# Designing a nanobody against DsrE, substitution by substitution

Our target was the sulfur reduction protein DsrE from Verrucomicrobiota.

Target sequence: MEQEQVPKARKLGILISVAPTHASFHHGLQLAAAALTAKDEVYLYCLDDAVAGVEDQRVQTLRGHGLRLFACAYACQRRKIVPGENALYGGLTLLNDVMSATDRFVSFN

Starting nanobody: QVQLQESGGGLVQPGGSLRLSCIASGRTSGVYTMGWFRQVPGKERTFVSGIVLDTGWTYYVNSVKGRFTISRDRAKNTVYLQMNSLKPEDTAVYYCAARSLLRPGPYWGQGTQVTVSS

Predicted structure:
């Protein structure tokens, strides 16, 4: 392991596109949890079927630990999911800006 | 870094109409949603309506659906709340809110009083 400098907190972006019952959803949350423990800023964007997981208790627990939560407004509208206060909802511009604002971006599909 | 200024409140009779405005200034390019909350003294601030700025998707609490309409003017960094068929239970201070990638929580305006009374 290379120890060159302790940088400021890294920003990790995570995209999840699968339903909360899918193993990849769980795996994305495990990465988020580990990154939060490491003091990274973690941005989770829920796309497609993952928008059903905005109110998932695992996600909300992580939000209580600092997870920044985002969800695709279009996916919610098509699925008739009513937006709440627990995520920032937006479209392609928001997703692009999350990707651009983070140091690493990983997807779980 | 985002400042919000509400206007348009006032006293109106039941069945009347008001149009609230909220002008955003500062670093508004990072604002993704705007909306309205209201607060009755001694109670929590509650959601009324919101709009996703880049898609135009609007959403409302059930008690105002069909009576209130939120809209936006992207060129003026302004959102409006057209309130029709007002009822005494709509009496509250109305707050504009904006959410951005720059911080976890919303930015808040200072509020505008709406009073619906005979």

Every structure here was modeled, and every effect on binding is a computed estimate that no experiment has tested.

## CDR2 and its neighboring loops

The first trial paired Val52Pro in CDR2 with Arg103Tyr in CDR3 (numbering is sequential along each chain), and the result was a predicted loss. Val52 had rested against the target's Ala73 and Tyr89, which proline only grazed. Arg103 had made a backbone hydrogen bond to the target's Arg68, which tyrosine hardly reached. The binder's Leu101 also lost its bond to that arginine. We could not divide the blame between the substitutions, and neither was kept.

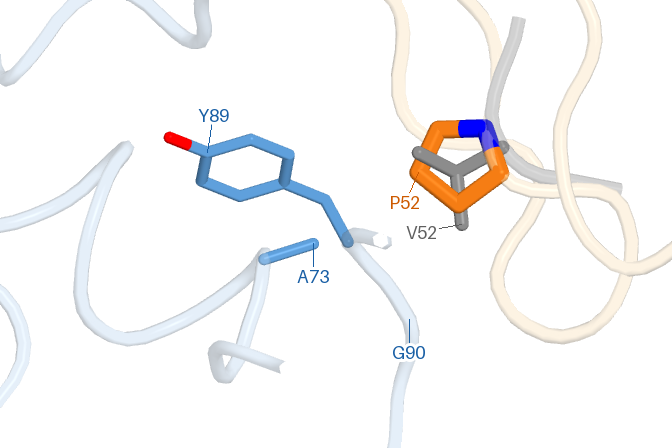
Val52Pro, with the old side chain in gray, the new one in orange, and the target's Ala73, Tyr89 and Gly90 in blue. Each close-up shows one of several predicted models, with close polar atoms joined by dashes; only those that persist from model to model count as bonds in the text.

Trial 2 combined Gly30Leu in CDR1 with Trp57Ile in CDR2 and gave a better predicted binder. Leu30 brushed the target's Asp97, where glycine had made no steady contact. Ile57 held on to the target's Ala73 and Gln77, gave up Cys76 and Pro83, and picked up Tyr74. Either change could have mattered, and both went forward in the best design so far.

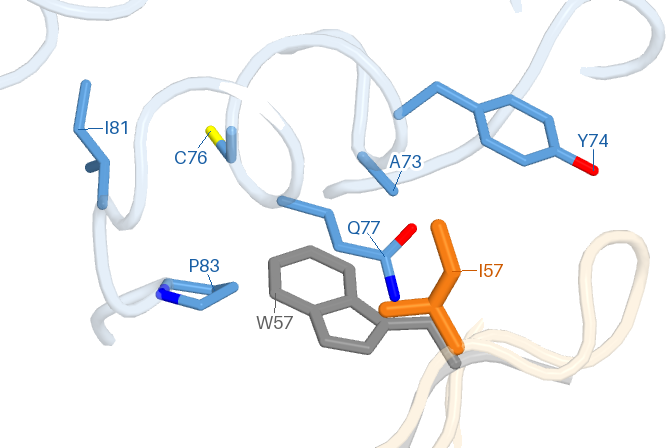
Trp57Ile among the target's Ala73, Tyr74, Cys76, Gln77 and Pro83.

In trial 3, Thr33Gln in CDR1 brought a large predicted gain. Threonine had only skimmed the target's Leu88 and Tyr89. Glutamine packed against both and hydrogen-bonded to the backbone of Tyr89, probably because its longer side chain could carry an amide all the way to that strand. Nearby, the binder's Asp54 gained contact with the target's Thr93, and the binder's Tyr59 with the target's Val82. Gln33 was kept.

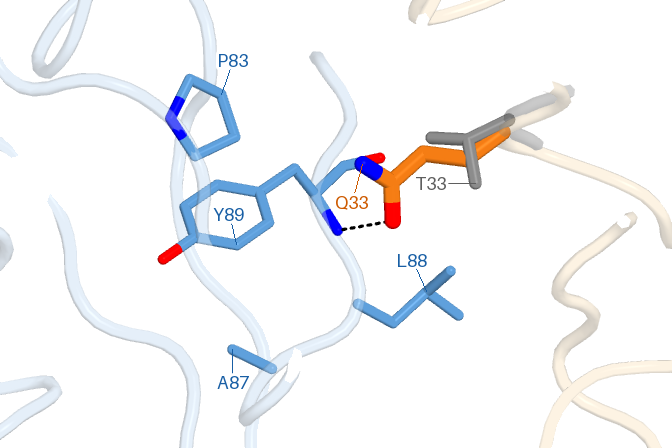
Thr33Gln beside the target's Pro83, Ala87, Leu88 and Tyr89.

Trial 4 put tryptophan back with Ile57Trp, and it scored about level with the best design so far. The ring recovered the target's Cys76 and Pro83 at the expense of Tyr74, so these hydrophobic side chains seemed to offer comparable ways of covering the helix. That hinted at a role for Leu30 in trial 2, although Gly30Leu was never tested alone. Ile57 stayed.

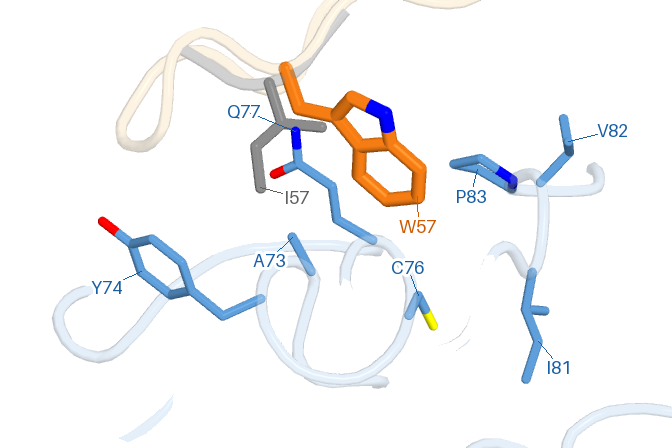
Ile57Trp with the target's Ala73, Tyr74, Cys76, Gln77 and Pro83.

With Val52Met, in trial 5, the nanobody was predicted to bind more weakly. Methionine kept the target's Ala73 and Tyr89 but traded Gly90 for Pro83, while the binder's Tyr59 came away from the target's Val82. A compact, branched side chain may have fitted here better than a long, flexible one, and valine remained.

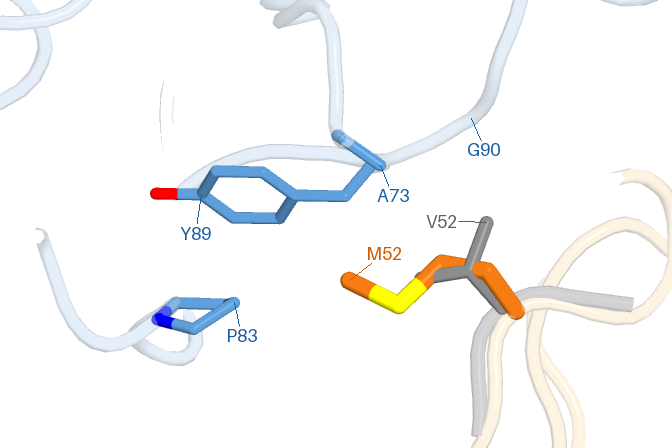
Val52Met near the target's Ala73, Pro83, Tyr89 and Gly90.

Trial 6, Asp54Gly in CDR2, scored below the best design so far. Aspartate had lain against the target's Gly90 and Thr93 and hydrogen-bonded to the backbone of Gly91 and Leu94. These residues sat at the start of a helix, where exposed backbone NH groups generally welcome a carboxylate. Glycine kept none of those contacts, and new packing of the binder's Leu101 against the target's Tyr43 and Val98 apparently did not compensate.

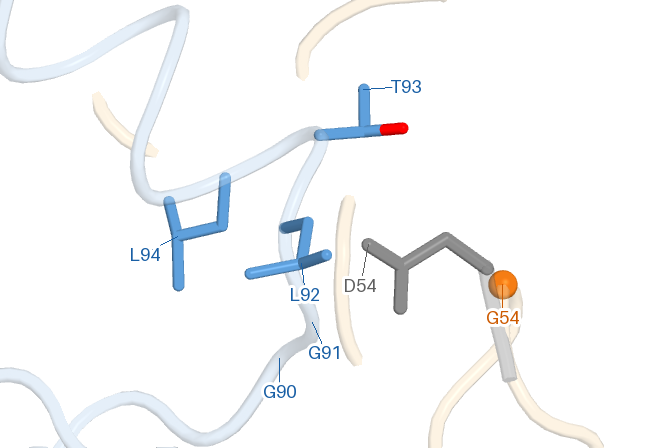
Asp54Gly alongside the target's stretch from Gly90 to Leu94.

Ile57Val made a poorer predicted binder in trial 7. Valine still met the target's Ala73 and Gln77, but being one carbon smaller, it missed Tyr74. Recall that tryptophan had also given up Tyr74, with other contacts to offer in exchange. Valine offered none, which suggested that the amount of surface covered mattered more than any one partner.

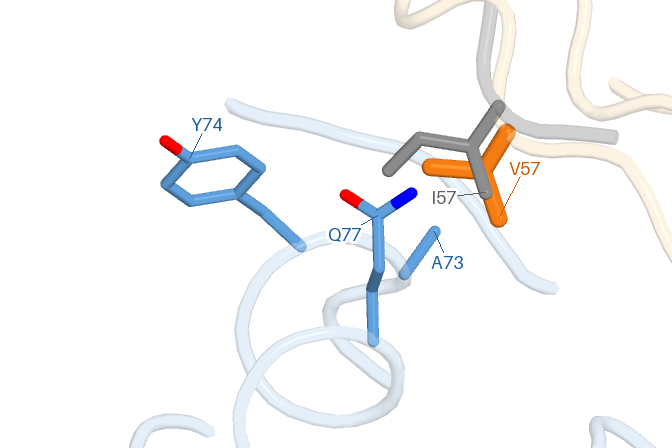
Ile57Val facing the target's Ala73, Tyr74 and Gln77.

Trial 8 made Gln33Thr and Ile57Trp together, for a large predicted loss. Threonine still touched the target's Tyr89 but lost the backbone hydrogen bond and the packing against Leu88. Tryptophan made the same exchange of contacts as in trial 4. Because that substitution alone had been roughly neutral, we could reasonably trace the loss to removing glutamine. The pair was discarded.

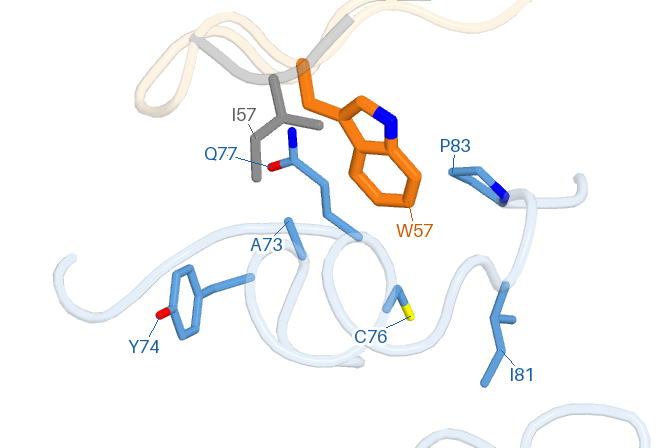
Ile57Trp, one of this trial's two substitutions, beside the target's Ala73, Tyr74, Cys76, Gln77 and Pro83.

In trial 9, Tyr59Pro at the far end of CDR2 was predicted to weaken binding. Tyrosine had spanned Val82 and Pro83 in a target loop, whereas proline reached only Pro83. The broad aromatic ring probably covered this nonpolar patch better, and proline may also have strained the binder's backbone. Tyr59 stayed.

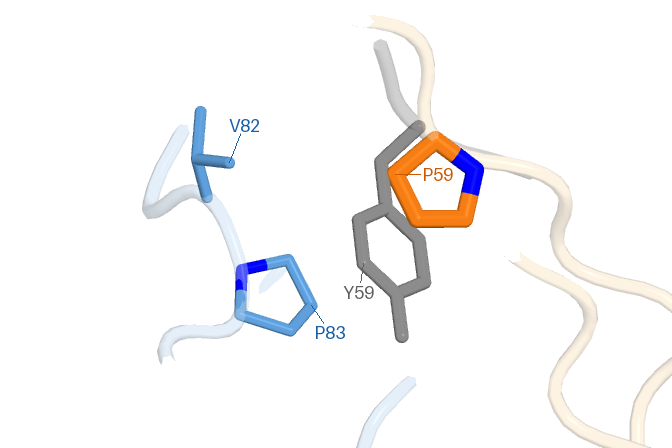
Tyr59Pro next to the target's Val82 and Pro83.

## The target from Glu85 to Leu94

Trial 10 moved to CDR3 with Arg99Lys, which left predicted binding essentially unchanged. Arginine had hydrogen-bonded to the backbone of the target's Glu85. Lysine bonded instead to the backbone of Ala87 and leaned on Leu88. Either long, positively charged side chain seemed able to find a partner along this loop, and arginine was retained.

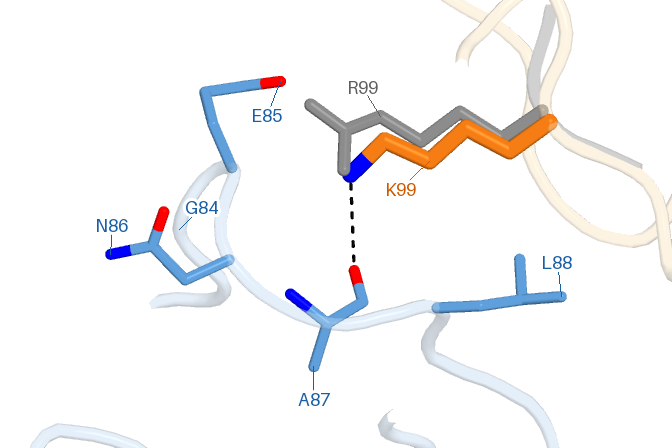
Arg99Lys along the target's residues Gly84 to Leu88.

Asp54His, in trial 11, scored far below the best design so far. Histidine made only glancing contact with the target's Thr93, and the hydrogen bonds to the backbone of Gly91 and Leu94 disappeared. The binder's Tyr32 and Tyr59 also lost their respective contacts with the target's Thr93 and Val82. A bulkier, mostly neutral ring probably both failed to replace the carboxylate and unsettled its neighbors.

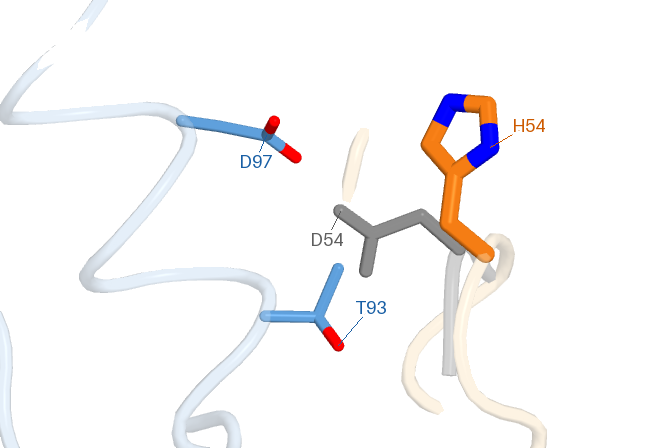
Asp54His near the target's Thr93 and Asp97, with the old binder laid onto the new pose.

## CDR3 and the surface around the target's Arg68 and Phe70

Trial 12 introduced Leu101Phe, and this design was predicted to bind more tightly. Leucine had packed against the target's Phe70 and Asp97. Phenylalanine preserved those contacts and the backbone hydrogen bond to Arg68, while extending to the target's Tyr43, Leu94, Val98 and Ala101. The larger ring appeared to fill a mostly hydrophobic hollow between strands and helix. Meanwhile, the binder's Tyr32 exchanged packing against the target's Asp97 for a hydrogen bond to the backbone of Thr93. Phe101 joined the best design so far.

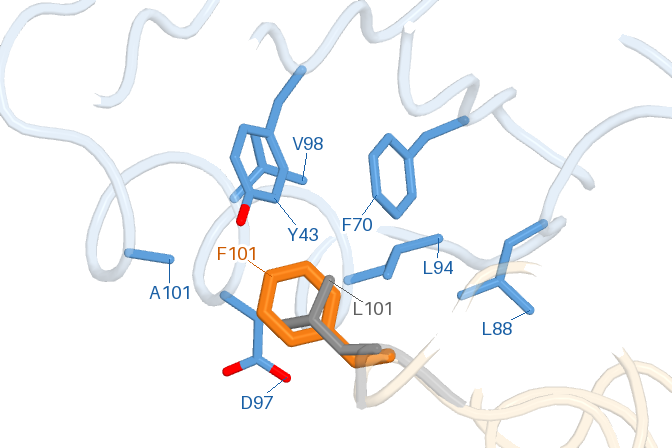
Leu101Phe amid the target's Tyr43, Phe70, Leu94, Asp97, Val98 and Ala101.

Next door, Ser100Trp produced a predicted loss in trial 13. Serine had lightly touched the target's Arg68 and Leu88, and tryptophan, for all its size, merely brushed Leu88. The cost seemed to fall on the binder's Phe101, which lost both its contact with the target's Tyr43 and its backbone bond to Arg68. Serine was kept.

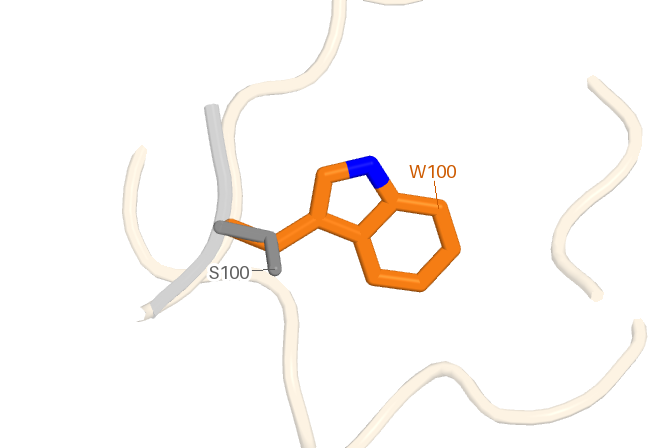
Ser100Trp, with no target residue close enough to be drawn.

Trial 14 tried Ser100Pro, which also scored below the best design so far. Proline scarcely met the target's Leu88, the binder's Phe101 lost the same interactions as before, and its Tyr32 no longer bonded to the target's Thr93. Together, these trials suggested that a small, adaptable residue at position 100 helped the loop present its neighbor.

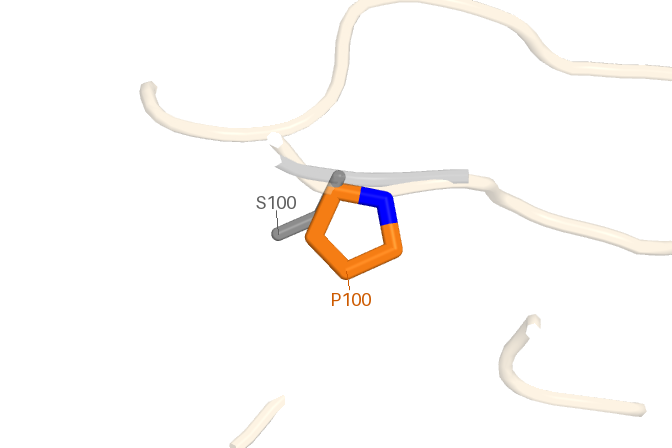
Ser100Pro, shown without target residues because none lay near enough.

With Pro104Gly, trial 15 showed no clear change in predicted binding. Proline had rested on the target's Arg68, and glycine made no lasting contact. Elsewhere, the binder's Arg99 bonded to the backbone of the target's Ala87. The binder's Arg103 formed a salt bridge with the target's Glu41 but also approached the like charge of Arg68. These effects may have canceled out, and Pro104 stayed.

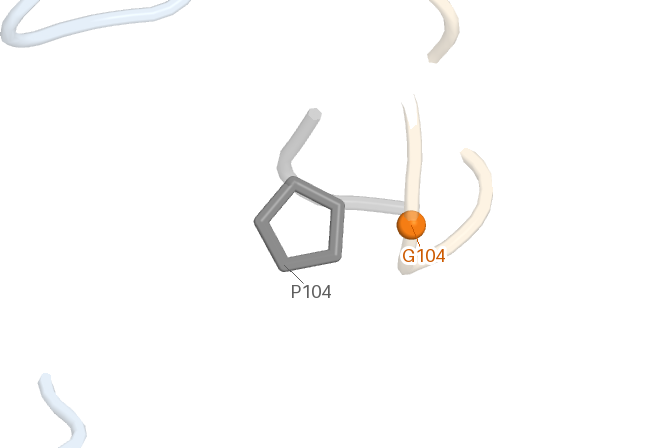
Pro104Gly, with the old binder laid onto the new pose and no target residue within drawing range.

## The target's helices and the strand at Tyr89

Trial 16, Asp54Tyr, gave a far poorer predicted binder. The variant could not be placed reliably on the target, so we had no new contacts to interpret. Aspartate had packed against the target's Gly90 and Thr93 and bonded to the backbone of Gly91. Alongside glycine and histidine, tyrosine suggested that removing the carboxylate was costly and putting a ring in its place more so.

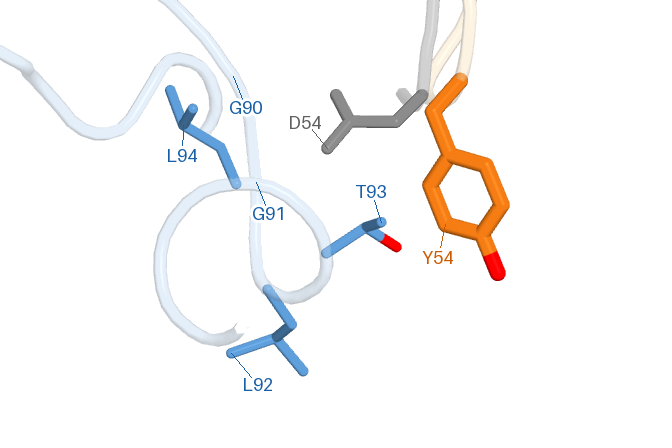
Asp54Tyr laid onto the earlier design's pose, beside the target's Gly90 to Leu94.

A large predicted loss followed Ile57Arg in trial 17. Again the modeled complex was too uncertain for its contacts to explain the result. Isoleucine had covered the target's Ala73, Tyr74 and Gln77, and a long, charged side chain plausibly suited that uncharged patch poorly. Isoleucine remained.

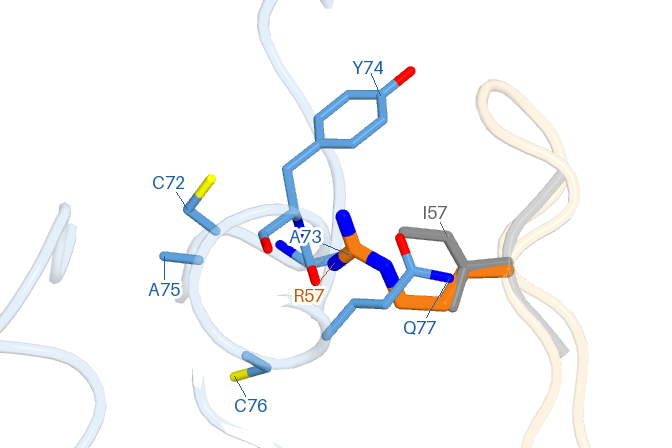
Ile57Arg superimposed on the earlier design's pose, with the target's Cys72 to Gln77.

In trial 18, the Phe101Val variant was predicted to bind more weakly. Valine retained the backbone bond to the target's Arg68 and the contact with Phe70, but no longer packed against Tyr43, Leu94, Asp97, Val98 or Ala101. Both valine and leucine had now scored below phenylalanine, so hydrophobic character apparently needed enough reach to go with it.

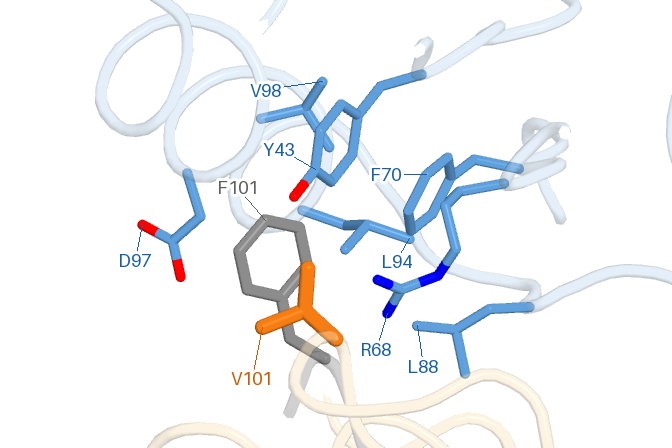
Phe101Val among the target's Tyr43, Arg68, Phe70, Leu94, Asp97 and Val98.

Gln33Ala, in trial 19, scored far below the best design so far. Alanine lost the packing against the target's Leu88 and Tyr89, along with the backbone hydrogen bond, and the binder's Phe101 slipped away from the target's Leu94. Like threonine, alanine seemed too short to do glutamine's job, and it was not kept.

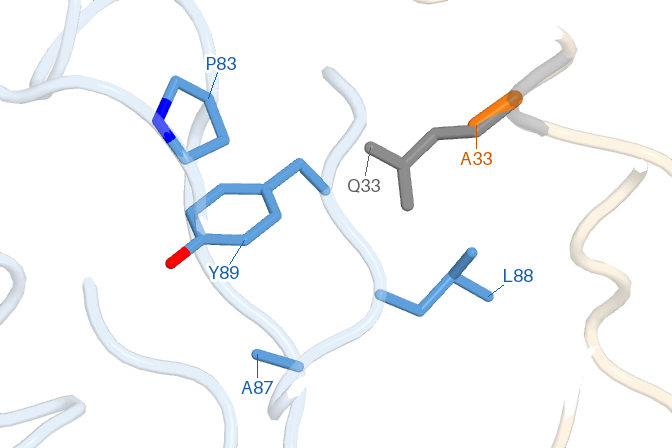
Gln33Ala opposite the target's Pro83, Ala87, Leu88 and Tyr89.

## The whole interface

The best design overall emerged from trial 12 and carried Gly30Leu, Thr33Gln, Trp57Ile and Leu101Phe. It was a far better predicted binder than the starting nanobody, with a confidently modeled interface.

Final sequence: QVQLQESGGGLVQPGGSLRLSCIASGRTSLVYQMGWFRQVPGKERTFVSGIVLDTGITYYVNSVKGRFTISRDRAKNTVYLQMNSLKPEDTAVYYCAARSFLRPGPYWGQGTQVTVSS

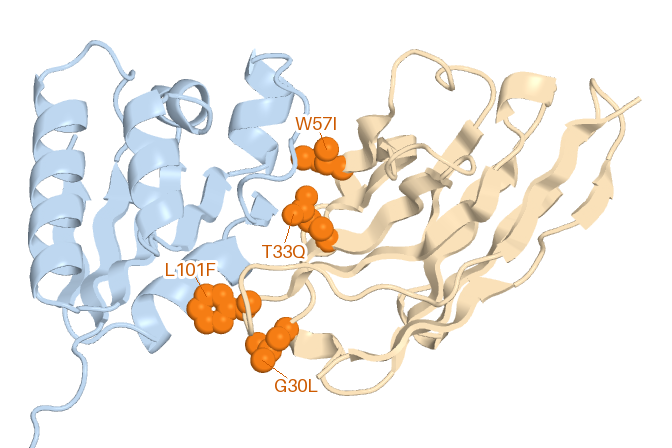
The final complex, with the target in pale blue, the binder in pale orange, and side chains that differ from the start as orange spheres.

So what did DsrE want from a binder? The predictions favored polar side chains that could reach its backbone: glutamine at binder position 33 for the target's Tyr89, and aspartate at 54 for the start of the helix near the target's Gly91. Around these, they favored well-fitted hydrophobic packing. That meant phenylalanine at 101, compact valine at 52, tyrosine at 59, and either isoleucine or tryptophan at 57. The binder's Tyr32 also made polar and packing contacts, but it was never varied.

There was some freedom at position 99, which accepted lysine, and at 104, which accepted glycine. The predictions argued against shortening the side chains at 33, 57 or 101, against replacing Asp54, especially with a ring, and against arginine at 57 or proline at 59. They also disfavored bulk or rigidity at position 100, where a serine that hardly touched the target seemed to help keep Phe101 in place.